Interviewer: The target is the twitching motility protein PilT from Eubacteriales: MIQIIAGEKGEGKTKHLIDMANRSAKSSNGHVVYLDNDRDHMFDLHHNIRFIETTDFPVSGYKEFYGFICGILSQDHDIDYVYIDGLLKLSRLSIEEAQSFIEKLNEISEKYNVKFIIGMNCKEKEIPENLKSFLIA

The starting minibinder is: GLEKVDMTLEEAEKKFKEYVEKAKKSGEPFAAILEAYRGNILYILITKDGKVTLIVASKKEVYLVEDGGEEALKEAFELLEKFANQ

This is the structural model for those sequences.
Amino acid sequence: MIQIIAGEKGEGKTKHLIDMANRSAKSSNGHVVYLDNDRDHMFDLHHNIRFIETTDFPVSGYKEFYGFICGILSQDHDIDYVYIDGLLKLSRLSIEEAQSFIEKLNEISEKYNVKFIIGMNCKEKEIPENLKSFLIA
Amino acid sequence: GLEKVDMTLEEAEKKFKEYVEKAKKSGEPFAAILEAYRGNILYILITKDGKVTLIVASKKEVYLVEDGGEEALKEAFELLEKFANQ
């Protein structure tokens, strides 16, 4: 399953993601992964969450980031949740490129039975129409 | 494969920063990734031609490889899991 949290900087998106991740870590029997570009957020997360920082990703392409996600999931079949804090910032994708990427993640979500919660630094109205069904608060 | 090295967690972080700075100065594309899990850290530097520099650090042991490939990356993830489940 895919869920999207859209919001500009300072609108509480990261706090919402961290709160959800911590609840998932307490309630889930499987593992929780949290991807971010700010290591300081690690200190707000439950210690059982696998925190991944990708701050120094200066040349990132859709294919490399997708391959990285697939690599994580193939190594740990017990992952229940993957949180991505700031997809557009982490991947340097446009919103249009992110649409294709999120559709690919939905395929992976079904294959590995993993829930993706994706934070996007944009306004809700900027989310493409075919992705609006994934929007949450 | 990854080989045990005589360094602390703090020294491992410093060593990784040195690798990242070298990659920055080269002007070549690179990716630097950190995974933290239960007090253990895996540092990943991906450089030209898909070569990887990996450090897996725990409170007791640190493992390192330069110019590794996909097999080394798999070994590094396995070491991180081992340390996290001790």

Designer: All structures here are computed, and every verdict on binding comes from calculation rather than experiment.

Interviewer: What does Ile33Lys/Leu34Arg/Tyr37Gln do to the binder's first strand?

Designer: It is predicted to be damaging, and the model cannot place the binder reliably. In the parent, Ile33 rests on the target's Phe57 and Phe68, Leu34 on its Arg39, and Tyr37 on its Asn48 and Arg50. Positive charges probably suit neither the aromatic patch nor the arginine, though the replacements cannot be judged separately.

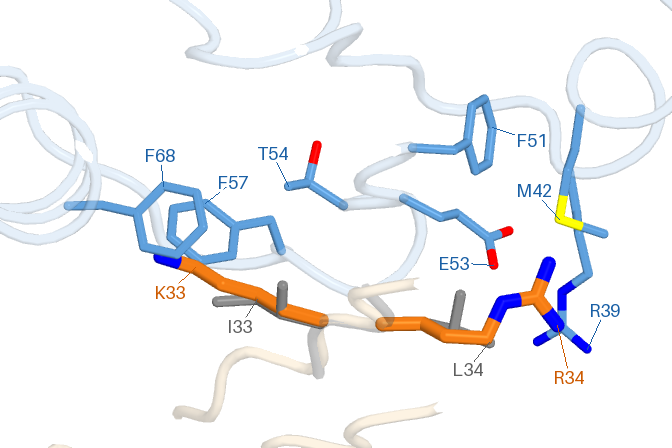
Leu34Arg and Ile33Lys near target Arg39, Phe57 and Phe68, with the variant overlaid on the earlier pose, old side chains gray, new ones orange and target residues blue. Only one of the repeated predictions is pictured each time, with dashes for its possible hydrogen bonds; the text follows the consensus of the predictions, so the two can differ.

Interviewer: And Ile33Tyr alone?

Designer: That is a predicted gain, and it becomes the parent. Tyr33 keeps the contact with target Phe68 and gives up Phe57, while binder Leu34 now lies against target Glu53. An aromatic ring plausibly fits this nonpolar patch better than a short, branched side chain.

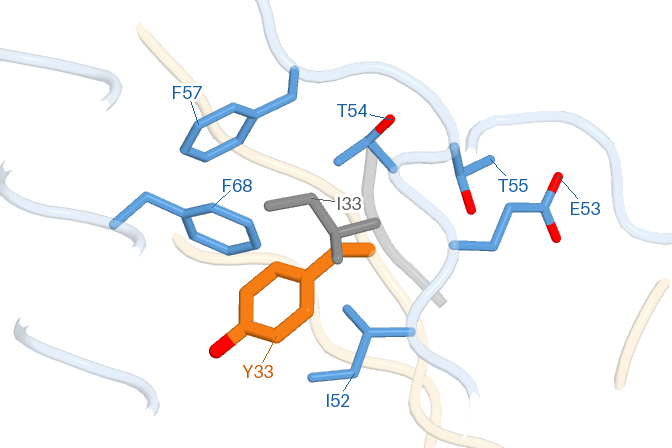
Ile33Tyr beside target Phe57 and Phe68.

Interviewer: What about Glu13Phe/Glu28Arg/Arg38Lys?

Designer: It is a far poorer predicted binder, with no dependable pose. In the parent, Glu13 in the first helix forms a salt bridge with target Arg39, loop residue Arg38 hydrogen-bonds to target Asn48, and Glu28 has no lasting contact. Disturbing those polar links may contribute.

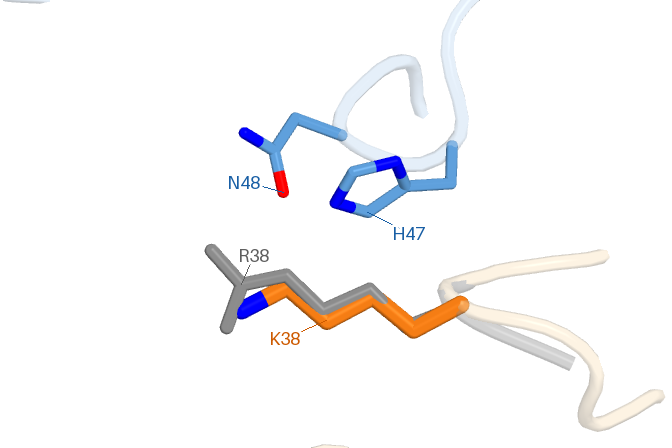
Arg38Lys near target His47 and Asn48.

Interviewer: How does Phe16Met/Lys24Phe/Ala36Ile fare?

Designer: The predicted loss is large, again without a trustworthy placement. Phenylalanine cannot keep binder Lys24's salt bridge to target Asp56, and isoleucine might crowd the spot where Ala36 pairs with the backbone of target Phe51. Binder Phe16 has no regular target contact, so any effect there may be on the fold.

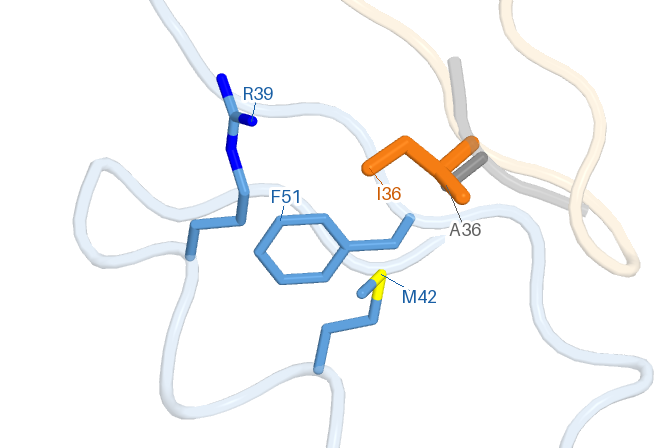
Ala36Ile near target Arg39, Met42 and Phe51.

Interviewer: What happens with Arg38Lys by itself?

Designer: It is inferior by the score. The hydrogen bond to target Asn48 gives way to a backbone bond with target His47. The charge is unchanged, so arginine's reach and hydrogen-bonding geometry seem to matter in this parent.

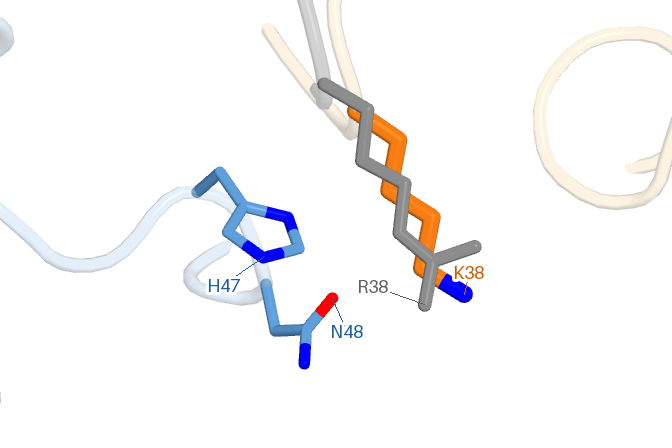
Arg38Lys at the target loop containing His47 and Asn48.

Interviewer: Back on the strand, what of Leu34Ile/Glu35Tyr/Tyr37Phe?

Designer: This variant is expected to enhance affinity greatly, and it is the new parent. Binder position 35 trades its salt bridge with target Arg50 for a hydrogen bond and packing against that arginine, keeps target Ile52 and reaches Ile72. Ile34 and Phe37 retain their predecessors' contacts. Binder Tyr33 also gains target Ile52, Thr54 and Phe65, although Ala32 loses its backbone bond to target Asp56. Broader nonpolar coverage is a likely explanation, but the credit belongs to the set.

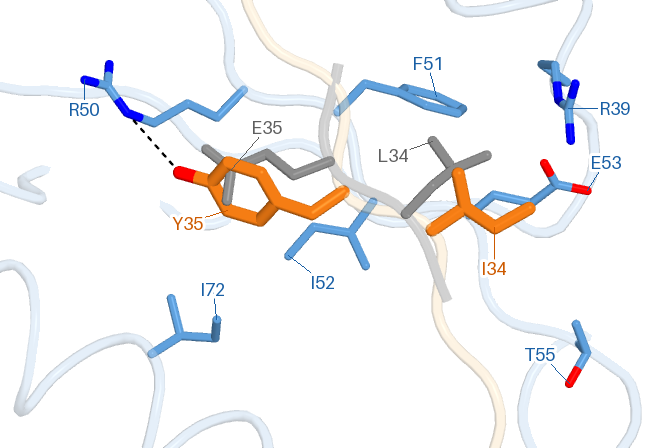
Leu34Ile and Glu35Tyr with target Arg50, Ile52, Glu53 and Ile72.

Interviewer: And Ala32Ile/Arg38Gln/Glu81Ala?

Designer: It is predicted to be severely damaging, leaving the pose uncertain. The parent's Ala32 sits against target Thr55 and bonds to it through the backbone, where isoleucine may fit awkwardly. The variant also changes Arg38, the partner of target Asn48, and removes the salt bridge from Glu81, in the binder's second helix, to target Arg50.

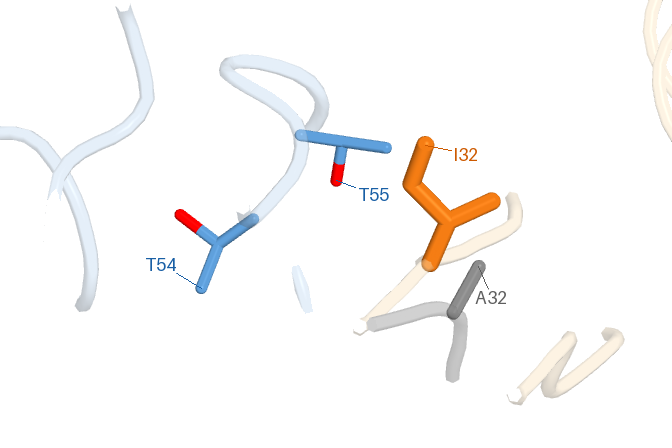
Ala32Ile beside target Thr54 and Thr55.

Interviewer: Where does Ala36Met/Arg38Lys/Phe77Ile lead?

Designer: To a better predicted binder, which takes over as parent. Met36 keeps the backbone bond to target Phe51 and adds side-chain packing with Arg39, Met42 and Phe51. Lys38 now both bonds to and leans on target Asn48, while Ile77 in the second helix keeps target Gln75 but loses Ile72. Since Arg38Lys alone was unfavorable earlier, methionine filling space left by alanine is an appealing explanation, though it is not isolated.

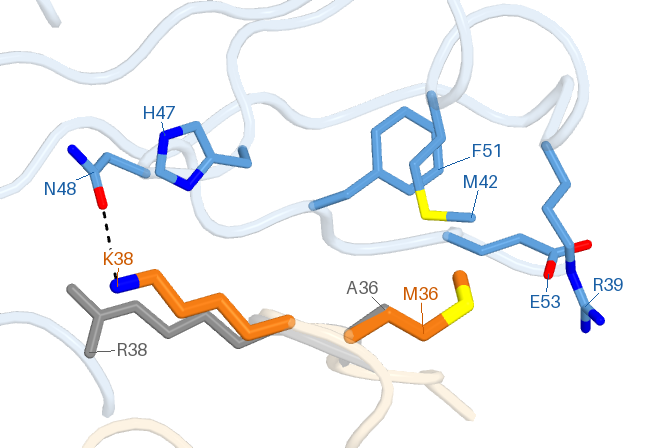
Ala36Met and Arg38Lys with target Arg39, Met42, Asn48 and Phe51.

Interviewer: What does Phe37Met do?

Designer: It is expected to reduce affinity sharply. The binder's Phe37 covers target Asn48 and Arg50, whereas methionine holds only Arg50. A broad, flat ring seems to span them better than a flexible chain.

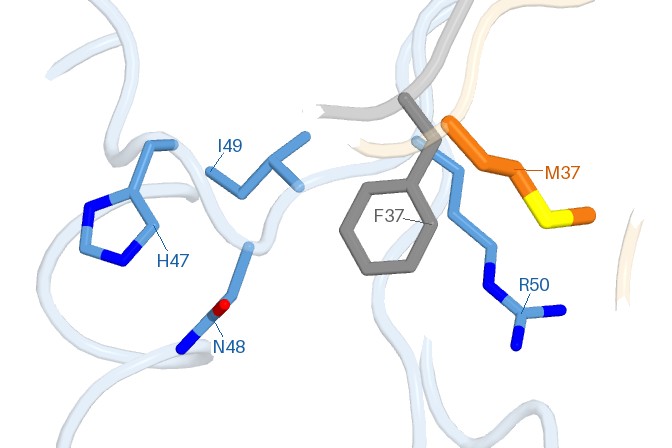
Phe37Met beside target Asn48 and Arg50.

Interviewer: How about Glu13Gln/Lys24Arg/Phe30Ser?

Designer: That gives a predicted loss. Binder position 13 drops a faint contact with target Arg39, Arg24 grazes target Asp56, and Ser30 brushes target Phe57 as well as Pro58, which Phe30 already skims. Such marginal contacts do not explain the result.

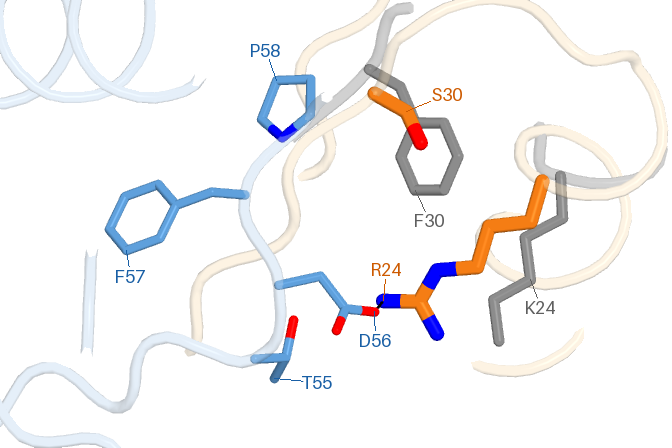
Phe30Ser and Lys24Arg near target Asp56, Phe57 and Pro58.

Interviewer: And Phe37His?

Designer: By the score it is inferior to the parent, though less drastically than methionine. His37 likewise keeps target Arg50 and loses Asn48. Its smaller, more polar ring may only partly stand in for phenylalanine.

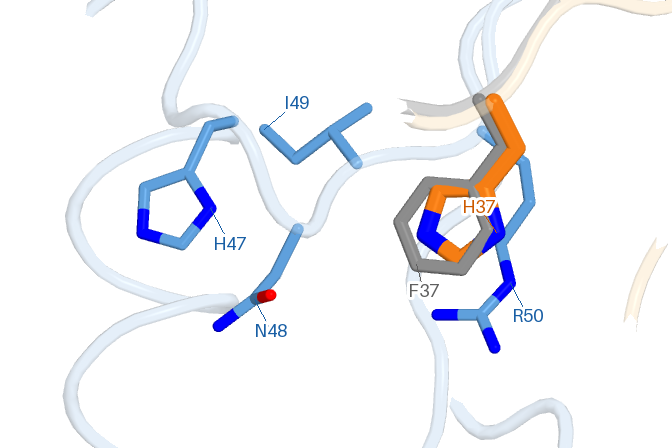
Phe37His beside target Asn48 and Arg50.

Interviewer: What comes of Pro29Asp/Ile34Phe/Glu81Gln?

Designer: A poorer predicted binder, despite new contacts. Asp29 in the binder's loop hydrogen-bonds to target Ser60, and Phe34 adds target Thr55 while keeping Glu53. Gln81 bonds to target Asp76, easing a clash of like charges, but forfeits the salt bridge to Arg50. That loss, or a looser loop without proline, could outweigh the additions.

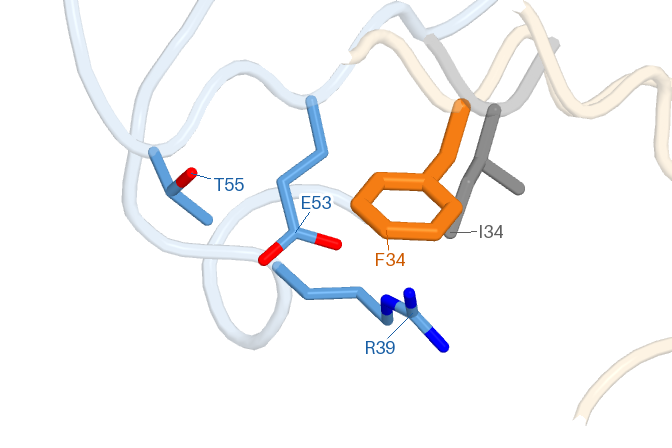
Ile34Phe near target Glu53 and Thr55.

Interviewer: And Phe30Tyr/Phe37Met/Ile77Leu?

Designer: The predicted loss is heavy, and the binder docks differently. Tyr30 moves from near target Pro58 to Met1, and Leu77 from target Gln75 to Pro128. Met37 leaves target Asn48 and Arg50 and only grazes Glu11 and Glu124. Phe37Met is very unfavorable on its own, so it is the leading suspect.

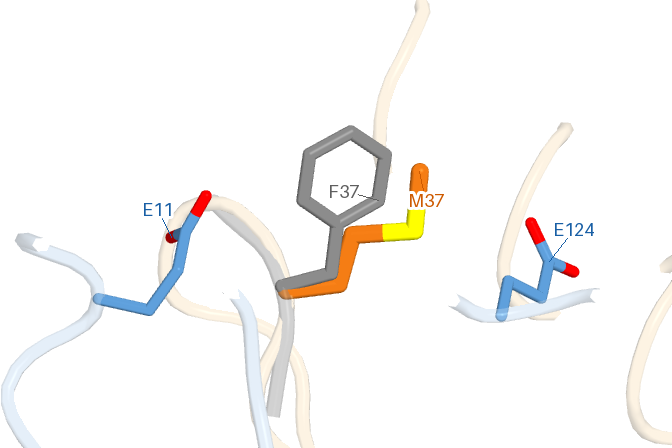
Phe37Met near target Glu11 and Glu124, with the old binder overlaid on the new pose.

Interviewer: What about Tyr33Phe/Ile34Ala/Met36Glu?

Designer: It is predicted to be damaging. Phe33 keeps the tyrosine's partners and adds target Val59, while Ala34 exchanges packing on target Glu53 for Phe57. Glu36 forms a salt bridge with target Arg39, but loses packing on Phe51 and brings its charge close to Glu53. Binder Lys38 also stops leaning on target Asn48, though Leu73 gains target Gly71. The salt bridge may not repay the lost packing and the repulsion.

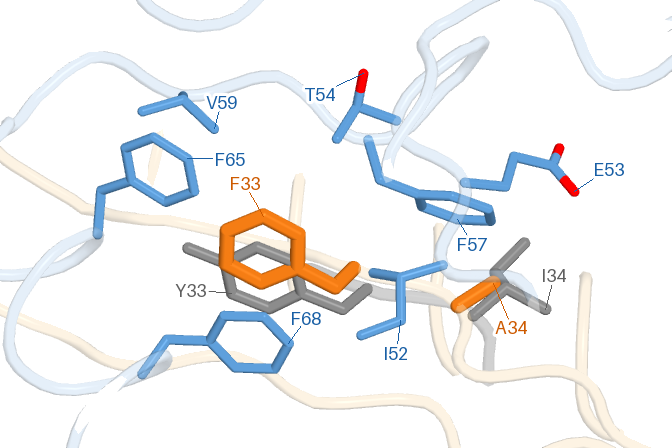
Tyr33Phe and Ile34Ala with target Glu53, Phe57, Val59, Phe65 and Phe68.

Interviewer: How does Ala32Lys/Tyr35Phe/Met36Ala compare?

Designer: It is expected to reduce affinity. Lys32 gains a salt bridge with target Asp56, and its backbone bond shifts from Thr55 to Thr54. Phe35 keeps the tyrosine's packing on target Arg50, Ile52 and Ile72. Ala36 retains only the backbone bond to target Phe51, which fits the idea that methionine's packing is valuable without proving it.

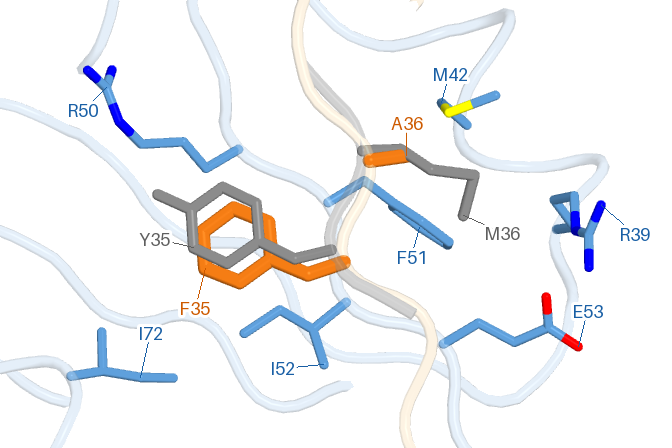
Met36Ala and Tyr35Phe with target Arg39, Met42, Arg50, Phe51, Ile52 and Ile72.

Interviewer: And Ala31Lys/Ile34Gln/Tyr35Leu?

Designer: It is far inferior by the score, and no convincing complex emerges. The parent's Ala31 lies lightly against target Pro58 and Glu64, Ile34 pairs with target Glu53, and Tyr35 spans target Arg50, Ile52 and Ile72. Leucine may cover that surface poorly, and glutamine favors a strand less than isoleucine does.

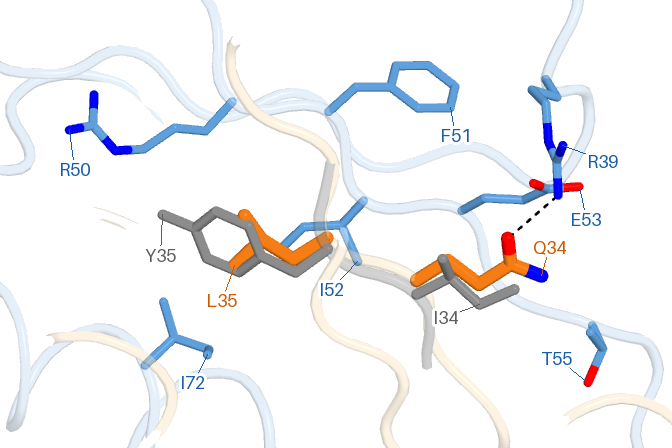
Ile34Gln and Tyr35Leu near target Arg50, Ile52, Glu53 and Ile72.

Interviewer: What does Phe30Tyr/Tyr33Lys/Glu81Ile do?

Designer: It brings a large predicted loss, with no reliable pose. Lysine replaces the binder ring that rests on target Ile52, Thr54, Phe65 and Phe68, and Ile81 cannot form the salt bridge to target Arg50. Binder Phe30 has only a glancing contact to disturb. Both variants with Lys33 lose a clear pose, suggesting that charge is unwelcome there, though each has other replacements.

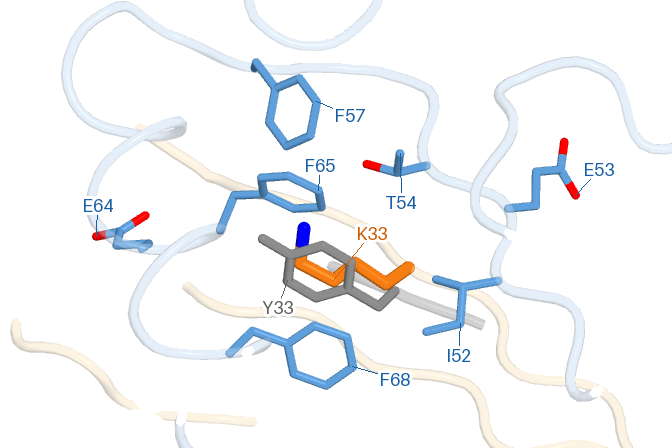
Tyr33Lys near target Ile52, Thr54, Phe65 and Phe68.

Interviewer: Which design is best overall?

Designer: The one carrying Ile33Tyr/Leu34Ile/Glu35Tyr/Ala36Met/Tyr37Phe/Arg38Lys/Phe77Ile. It is a far better predicted binder than the start, with a confidently modelled interface: GLEKVDMTLEEAEKKFKEYVEKAKKSGEPFAAYIYMFKGNILYILITKDGKVTLIVASKKEVYLVEDGGEEALKEAIELLEKFANQ

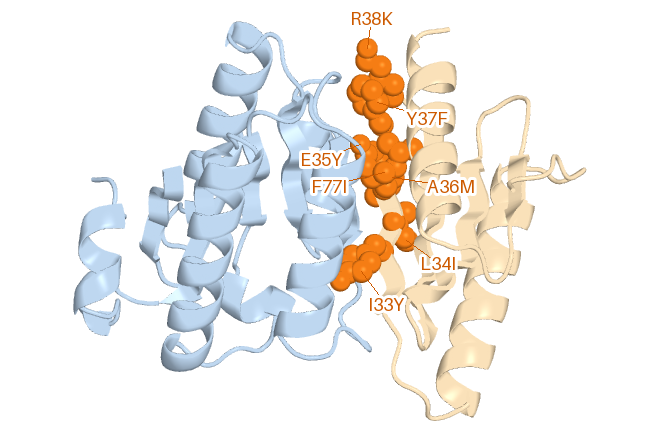
The final complex, with the target pale blue, the binder pale orange and side chains that differ from the start as orange spheres.

Interviewer: So what does this target want from a binder?

Designer: The predictions favor a strand that pairs with the target's own, through backbone bonds from binder positions 34 and 36 to target Glu53 and Phe51. Along it, they favor an aromatic at 33 against the target's Phe65 and Phe68, another at 35 across its Arg50, Ile52 and Ile72, and phenylalanine at 37 over its Asn48 and Arg50. The preferred design also has a small residue at 32, isoleucine at 34, and methionine at 36 reaching target Arg39, Met42 and Phe51.

Around that strand, it keeps a basic residue at binder position 38 bonded to target Asn48, and Glu81 paired with target Arg50. Binder Ile44 meets target Phe68, and Lys74 and Ile77 meet target Gln75.

The clearest things to avoid are methionine and histidine at binder position 37. On the weaker evidence of combined replacements, the predictions also discourage lysine at 33, removing the acid at 81, and giving up packing at 36, even in exchange for a salt bridge.